Target, a DUF3846 domain-containing protein from Rhodococcus: MDEEVLDRGLNLAPHPETQVHPTREDTTMRSLVQVIVIPADPQFPAFKASIEKGDYRAYRKVVGGPFECIDLDDPNVTLFCNEEGKLIGGEFNPRATTLLWTSTPVWRGRDVICGDVVLAGQPDDEGSTTSVPEELITDIFRSETFLVEHKDPEDGEAELVAALHCDYWAALFEAIHLIDARRWEGTVRVVAA

Starting minibinder: MSEKEKEAKKAKLEEMKKSLEEGKKEREEILKSGKGDPKDIKLIIKAYEVFIKIVESQLKELD

Structure prediction before any mutation:
Amino acid sequence: MDEEVLDRGLNLAPHPETQVHPTREDTTMRSLVQVIVIPADPQFPAFKASIEKGDYRAYRKVVGGPFECIDLDDPNVTLFCNEEGKLIGGEFNPRATTLLWTSTPVWRGRDVICGDVVLAGQPDDEGSTTSVPEELITDIFRSETFLVEHKDPEDGEAELVAALHCDYWAALFEAIHLIDARRWEGTVRVVAA
Amino acid sequence: MSEKEKEAKKAKLEEMKKSLEEGKKEREEILKSGKGDPKDIKLIIKAYEVFIKIVESQLKELD
């Protein structure tokens, strides 16, 4: 086993230091939430993990410290990142930043995400995080063709543009440019074709 | 991929690269002006540089 890979994996790879509760066959679906980890280092893929409901220590472990939460409407997730990531010199996270800029265009070119990130579903009625939407899991890990959708903020009229790529992150990246080039002011999302 | 599809994809990628270069240039001008926190602006410039490299790699794959 290559120790250099394991050392780097402890911060960026889908390996055990960042997973307090590995998927267990004896745990009911109601006690686990499905999350997506987005390592800052792009050589490592985003990956799925299971975290016990309410176990915020797992989130802190992945992001490497106390976290801040950013709620996104589309996709409907909460993004967890290190609240001091830029101050402690955390590595720029291109995939998480692209997601932020597409979901919240006011931050495009004005803020960035650093460090490893966790996506979870937004809180339920009891205030606990939930699983990421199953559609997002499909989009990130299975879908091969995408459209970029813009909905007009006043009448909700949709415009759909074929994306160039077979990869969710690349399609999301293309969406940023469409927002600017088309001067889109409404909601934008990536949709599997 | 058809030749028509390849040409359309290349044209889109070049448009994306041009947009990113303009965004980077705007941030460089802000940095020169002394407005804002230079550490934050340098991180944003780095983000644009990473994004430009991604587009350049995709363009190379079409050659």
């Amino acid at each position: 086993m290559d120790e250099e890979v394991l050392d780097r994996g402890l911060n960026l790879a889908p390996h055990p230091e960042t997973q307090v509760h590995p998927t267990r066959e004896d745990t009911t679906m109601r006690s686990l939430v499905q999350v997506i980890v987005i390592p800052a280092d792009p050589q490592f893929p985003a990956f799925k993990a299971s975290i016990e409901k309410g176990d915020y220590r797992a989130y802190r472990k992945v992001v490497g410290g106390p976290f801040e939460c950013i709620d996104l409407d589309d996709p409907n997730v909460t993004l967890f990142c290190n609240e001091e990531g830029k101050l402690i010199g955390g590595e720029f996270n291109p995939r998480a930043t692209t997601l932020l800029w597409t979901s919240t265009p006011v931050w495009r070119g004005r803020d960035v995400i650093c460090g490893d990130v966790v996506l979870a579903g937004q809180p339920d009625d009891e205030g606990s995080t939930t699983s990421v939407p199953e559609e997002l899991i499909t989009d990130i890990f299975r879908s091969e063709t995408f459209l970029v959708e813009h909905k007009d903020p006043e009448d909700g009229e949709a415009e759909l543009v074929a994306a160039l790529h077979c990869d969710y992150w690349a399609a999301l990246f293309e969406a940023i440019h469409l927002i600017d080039a088309r001067r889109w002011e409404g909601t934008v999302r990536v949709v599997a074709a | 991929m058809s030749e028509k599809e390849k040409e359309a994809k290349k044209a889109k990628l070049e448009e994306m690269k041009k947009s990113l270069e303009e965004g980077k240039k705007e941030r460089e001008e802000i940095l020169k002006s002394g407005k804002g926190d230079p550490k934050d602006i340098k991180l944003i410039i780095k983000a644009y540089e990473v994004f430009i490299k991604i587009v350049e790699s995709q363009l190379k794959e079409l050659d």

All structures and binding effects here were computed, and would need confirming by experiment.

## L13Q/F51Y

Binder L13, in helix 1, had no steady target contact, while F51, in helix 2, packed against target F92, P94, W101 and F173. The variant was predicted to bind worse than the starting design, which remained the working design. No reliable pose emerged. A hydroxyl may be costly among those nonpolar side chains, though L13Q could also have destabilized the binder.

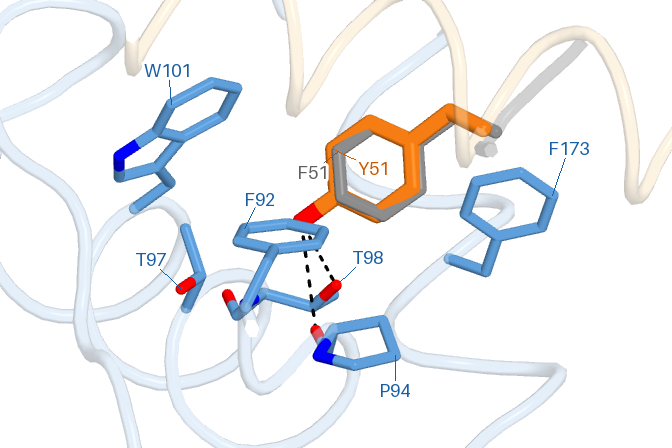
F51Y near target F92, P94, W101 and F173, with the old side chain gray, the new one orange and target residues blue. Throughout, dashed lines are the polar contacts of just the one model drawn; only those that persist from model to model count as bonds in the text.

## K9W/M16Q/K39R

In helix 1, K9 lay against target L164 and M16 against F173, E174 and H177; K39, in helix 2, grazed target L87. Together the substitutions seemed not to matter for predicted binding, and none was kept. W9 touched target C166 and R39 had no steady partner. Q16 retained F173 and H177 and hydrogen-bonded to E174, perhaps offsetting its greater polarity.

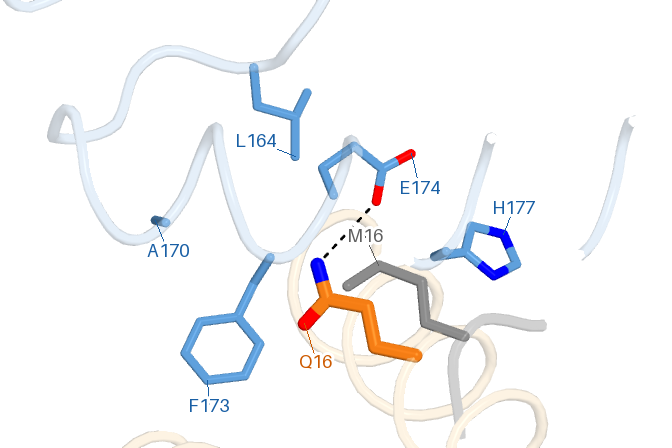
M16Q beside target F173, E174 and H177.

## E15A/Q58I

Binder E15 had no steady target contact, and Q58 only brushed target H165. The variant lost much of its predicted affinity and was discarded. It had no dependable pose, which those sparse contacts do not explain.

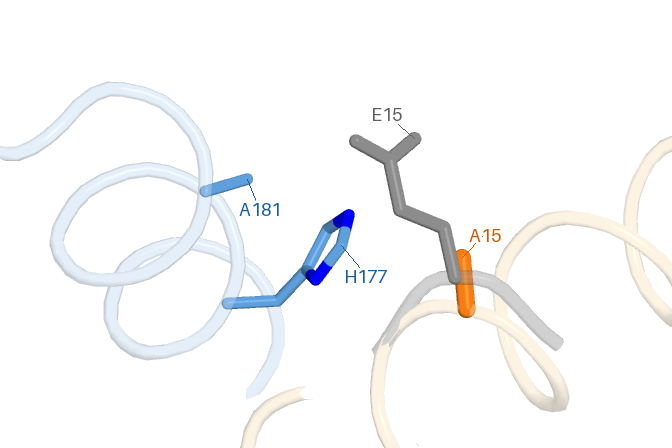
E15A near target H177 and A181.

## K12R/L13N/F51W

Binder K12 touched target L164 and formed a salt bridge with E174, L13 was off the interface, and F51 filled the aromatic patch. For this variant, predicted binding deteriorated sharply, and no pose was trustworthy. Tryptophan may be too bulky there, but asparagine, a poor helix former, was another suspect.

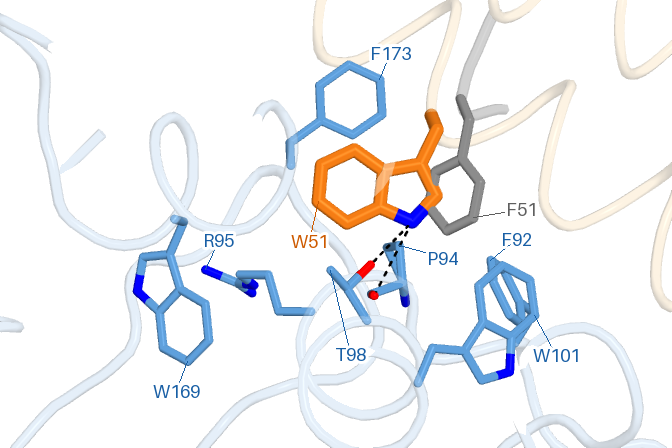
F51W among target F92, P94, W101 and F173.

## K9R/I54M

Binder K9 rested on target L164, and I54, in helix 2, on F173. The variant was modelled as a better binder and became the working design. R9 made no steady contact, while M54 packed against target P94. Flexible methionine may fit the edge of the patch better than branched isoleucine, although neither substitution was tested alone.

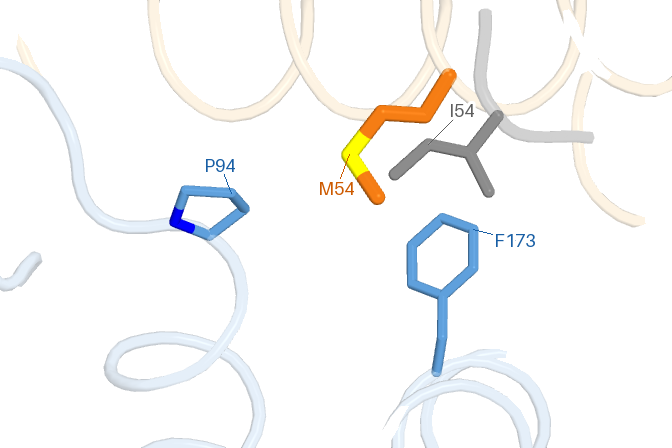
I54M with target P94 and F173.

## M16F/K39H

Binder M16 lay against target F173, E174 and H177, and K39 now had no steady partner. The pair seemed to help predicted binding greatly and was carried forward. F16 packed against target F173, I176 and H177, and H39 hydrogen-bonded to the backbone of K86, though binder I44 lost its contact with G109. A rigid ring on that target helix and a new polar anchor could both have contributed.

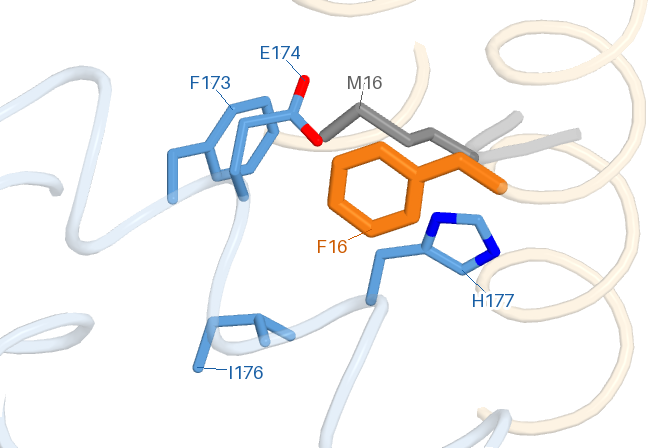
M16F against target F173, I176 and H177.

## I44M/Y48D

In helix 2, I44 touched target R110 and Y48 packed against W101. The variant lost a great deal of predicted affinity and was dropped. M44 reached target W101, G109, D111 and V112, but D48 had no steady contact, and binder F51 lost a contact with T97. Replacing the ring over W101 with a short, charged group probably outweighed anything methionine added.

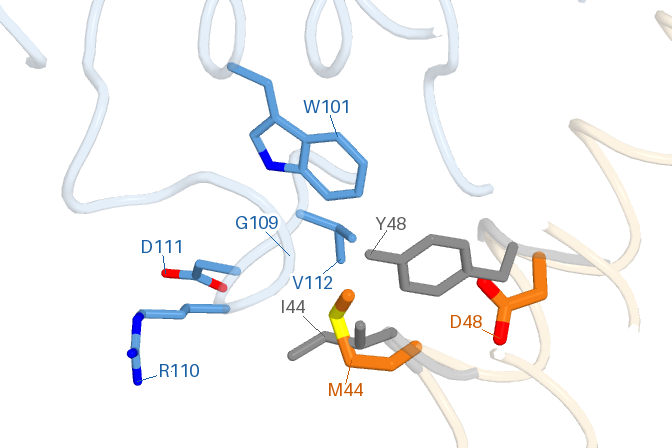
I44M/Y48D beside target W101 and G109 to V112.

## K12T/I44S

By now binder K12 only grazed target H177, while I44 still rested on R110. Predicted binding deteriorated greatly for this variant. T12 packed against target H177, but S44 merely brushed V112. Serine was probably too small to cover the target loop, and both new residues favor helices less than those they replaced.

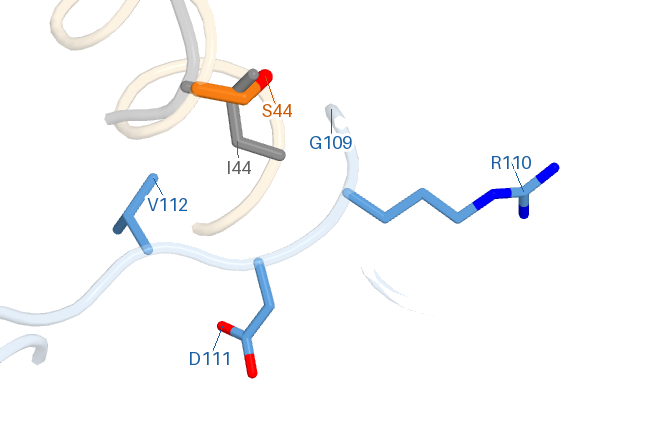
I44S near target R110 and V112.

## E15T/I44Y/F51T

In the working design, E15 lay against target H177, I44 against R110, and F51 against F92, P94, T97, T98, W101 and F173. The variant was predicted to be a far worse binder, with no reliable pose. Threonine likely left much of the F51 site empty, though the other substitutions may have added to the loss.

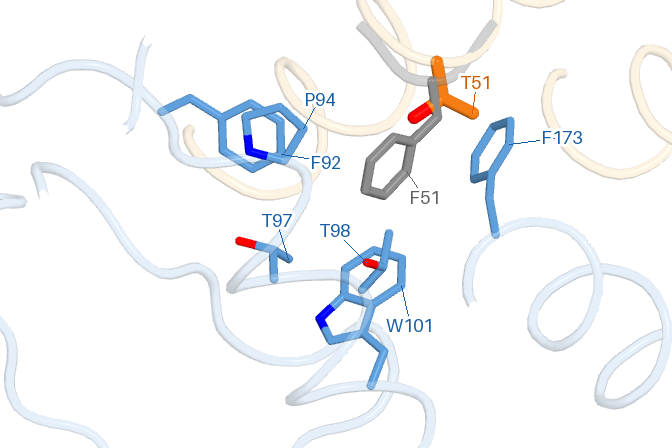
F51T laid onto the earlier pose, among target F92, P94, W101 and F173.

## H39E/F51M

Binder H39 hydrogen-bonded to the target K86 backbone, and F51 occupied the aromatic patch. The pair seemed to hurt predicted binding badly, leaving no credible pose. Methionine is hydrophobic but lacks a flat ring, and glutamate may not reproduce histidine's hydrogen bond; either could have been responsible.

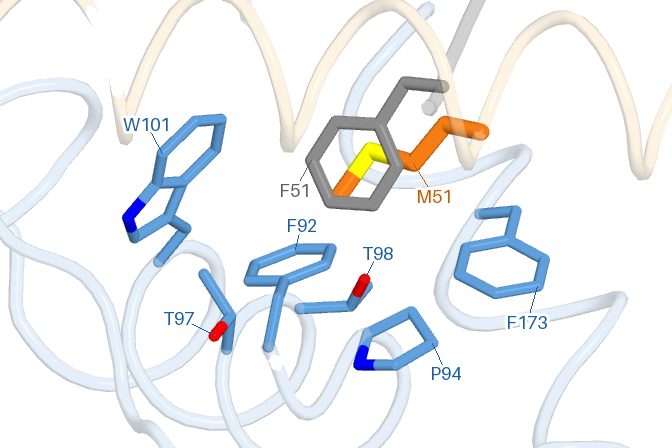
F51M among target F92, P94, W101 and F173.

## F16D/A47L

Binder F16 covered target F173, I176 and H177, while A47, in helix 2, sat against F92. The variant suffered a large loss of predicted affinity and could not be placed confidently. Aspartate would put charge on a largely nonpolar surface, and leucine may have been too large beside target F92.

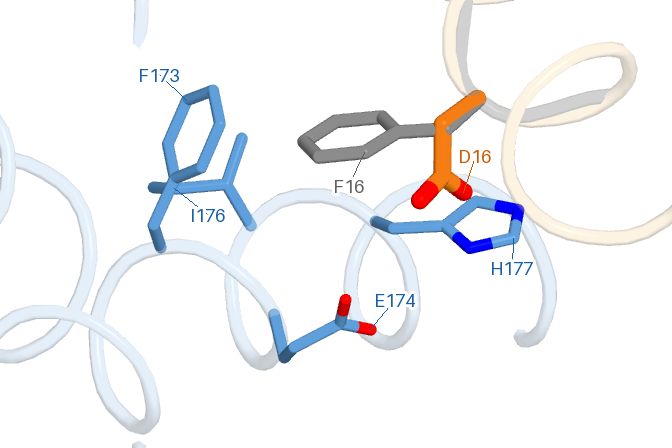
F16D laid onto the earlier pose, near target F173, I176 and H177.

## F16L/A47Y

These substitutions again replaced F16, on the target's F173 helix, and A47, next to target F92. For this variant, modelled binding deteriorated steeply. The binder adopted a different pose, with L16 on target G109 and V112, and Y47 on P94 and F173. Tyrosine plausibly could not fit where alanine had, although losing the F16 ring may also have mattered.

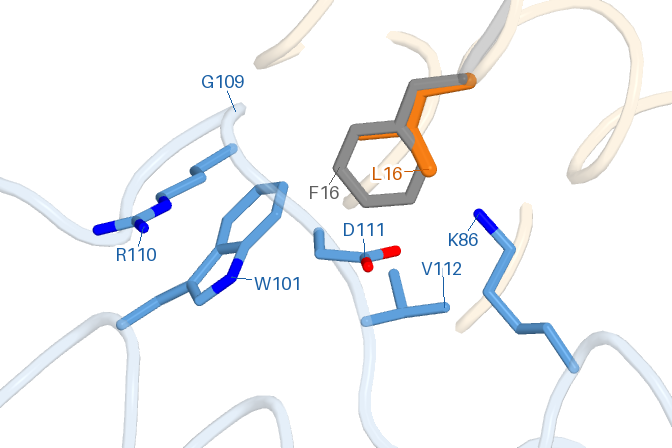
F16L with the old binder laid onto the new pose, near target G109 and V112.

## K12L/S19D

In helix 1, K12 grazed target H177 and S19 hydrogen-bonded to D180. The variant was computed to bind worse than the working design. L12 only brushed target H177, L178 and R182, and D19 hydrogen-bonded to H177 instead of D180. Repulsion between the two aspartates may explain the switch, with leucine adding too little packing to compensate.

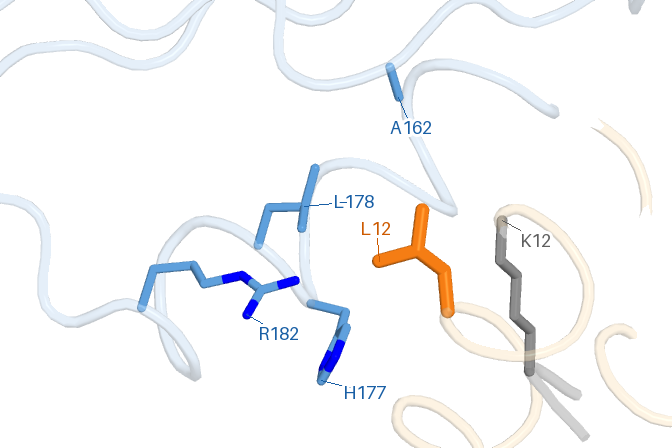
K12L near target H177, L178 and R182.

## E15M/F51K

Binder E15 rested on target H177, and F51 sat in the patch around W101. The pair seemed very harmful to predicted binding, and no dependable pose was found. Burying lysine's charge among aromatic rings was the likelier cause, though the earlier variants replacing E15 had also fared badly.

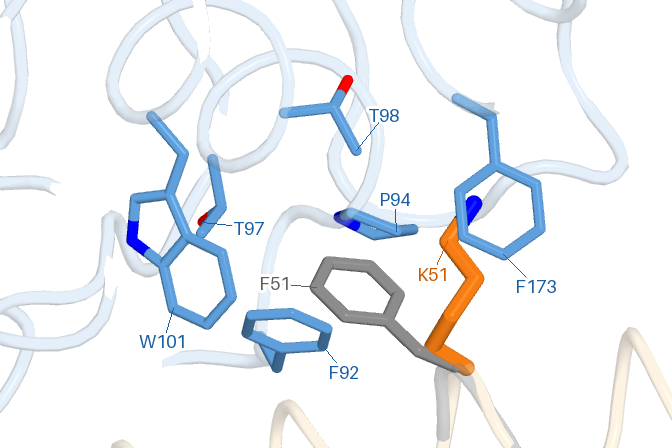
F51K laid onto the earlier pose, among target F92, W101 and F173.

## L43K/F51L/Q58R

In helix 2, L43 packed against target K86, F51 filled the aromatic patch, and Q58 grazed F173. The variant lost much of its predicted affinity and had no trustworthy pose. K43 would bring like charge close to target K86, and leucine may not fill the space of a phenyl ring.

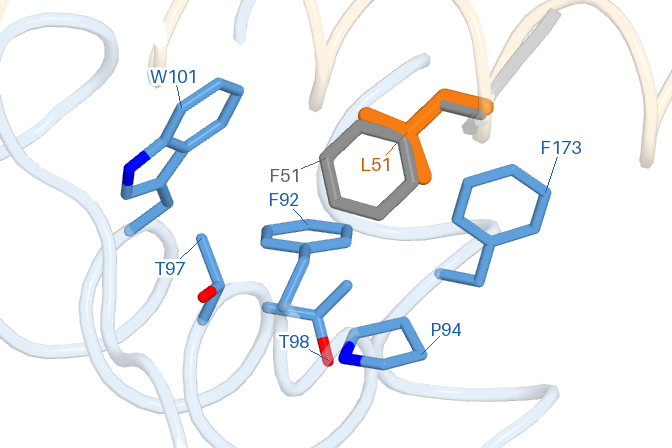
F51L laid onto the earlier pose, among target F92, W101 and F173.

## K12F/D40M/I44L

Binder K12 only brushed target H177; in helix 2, D40 grazed K86 and I44 touched R110. For this variant, predicted binding improved, and it became the working design. F12 packed against target E174, H177 and L178, M40 against K86 and D111, and L44 along G109 to V112. Binder R27 also gained packing with G109, and L43 with V112. Broader nonpolar coverage probably helped, as may removing an acid near target D111, but no substitution was isolated.

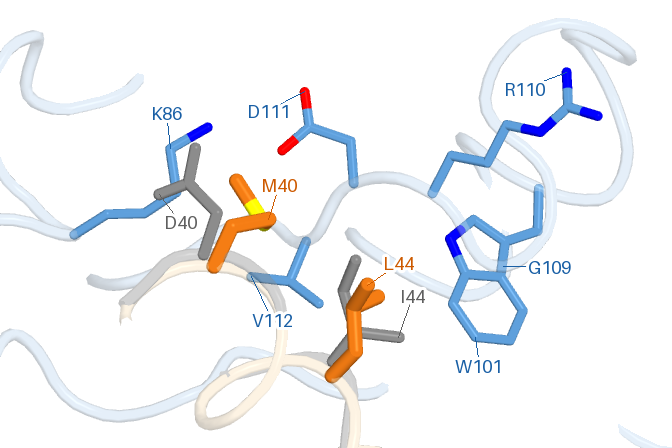
I44L and D40M beside target K86 and G109 to V112.

## What the predictions favor

The best design was this last variant, combining K9R/I54M, M16F/K39H and K12F/D40M/I44L: MSEKEKEARKAFLEEFKKSLEEGKKEREEILKSGKGDPHMIKLLIKAYEVFIKMVESQLKELD

It was predicted to bind far better than the starting design, with a confidently modelled interface.

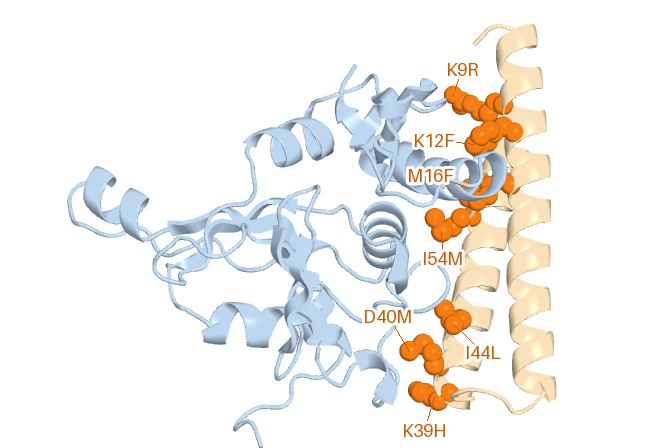
The final complex, with the target pale blue, the binder pale orange and side chains that differ from the start as orange spheres.

The predictions favored phenylalanine at binder position 51, against target F92, P94, T97, W101 and F173. Every variant replacing it lost a reliable pose, although each carried other substitutions too. Around it, they favored a small residue at 47 beside target F92, tyrosine at 48 on W101, and nonpolar V50, M54 and V55 against F92 or F173.

Along the target helix from F173 to D180, the preferred binder residues were phenylalanines at 12 and 16 and a neutral hydrogen-bonding serine at 19. Around target K86 and the G109 to V112 loop, they were hydrophobic M40, L43 and L44, with binder H39 and R27 hydrogen-bonding to the backbone of K86 and G109, respectively.

Allowing for the combined substitutions, the predictions argued against charge at binder positions 16, 43, 48 and 51, acids at 19 and 39, bulk at 47, and a small polar residue at 44. Binder E15 and Q58 also seemed best left alone, despite their sparse contacts.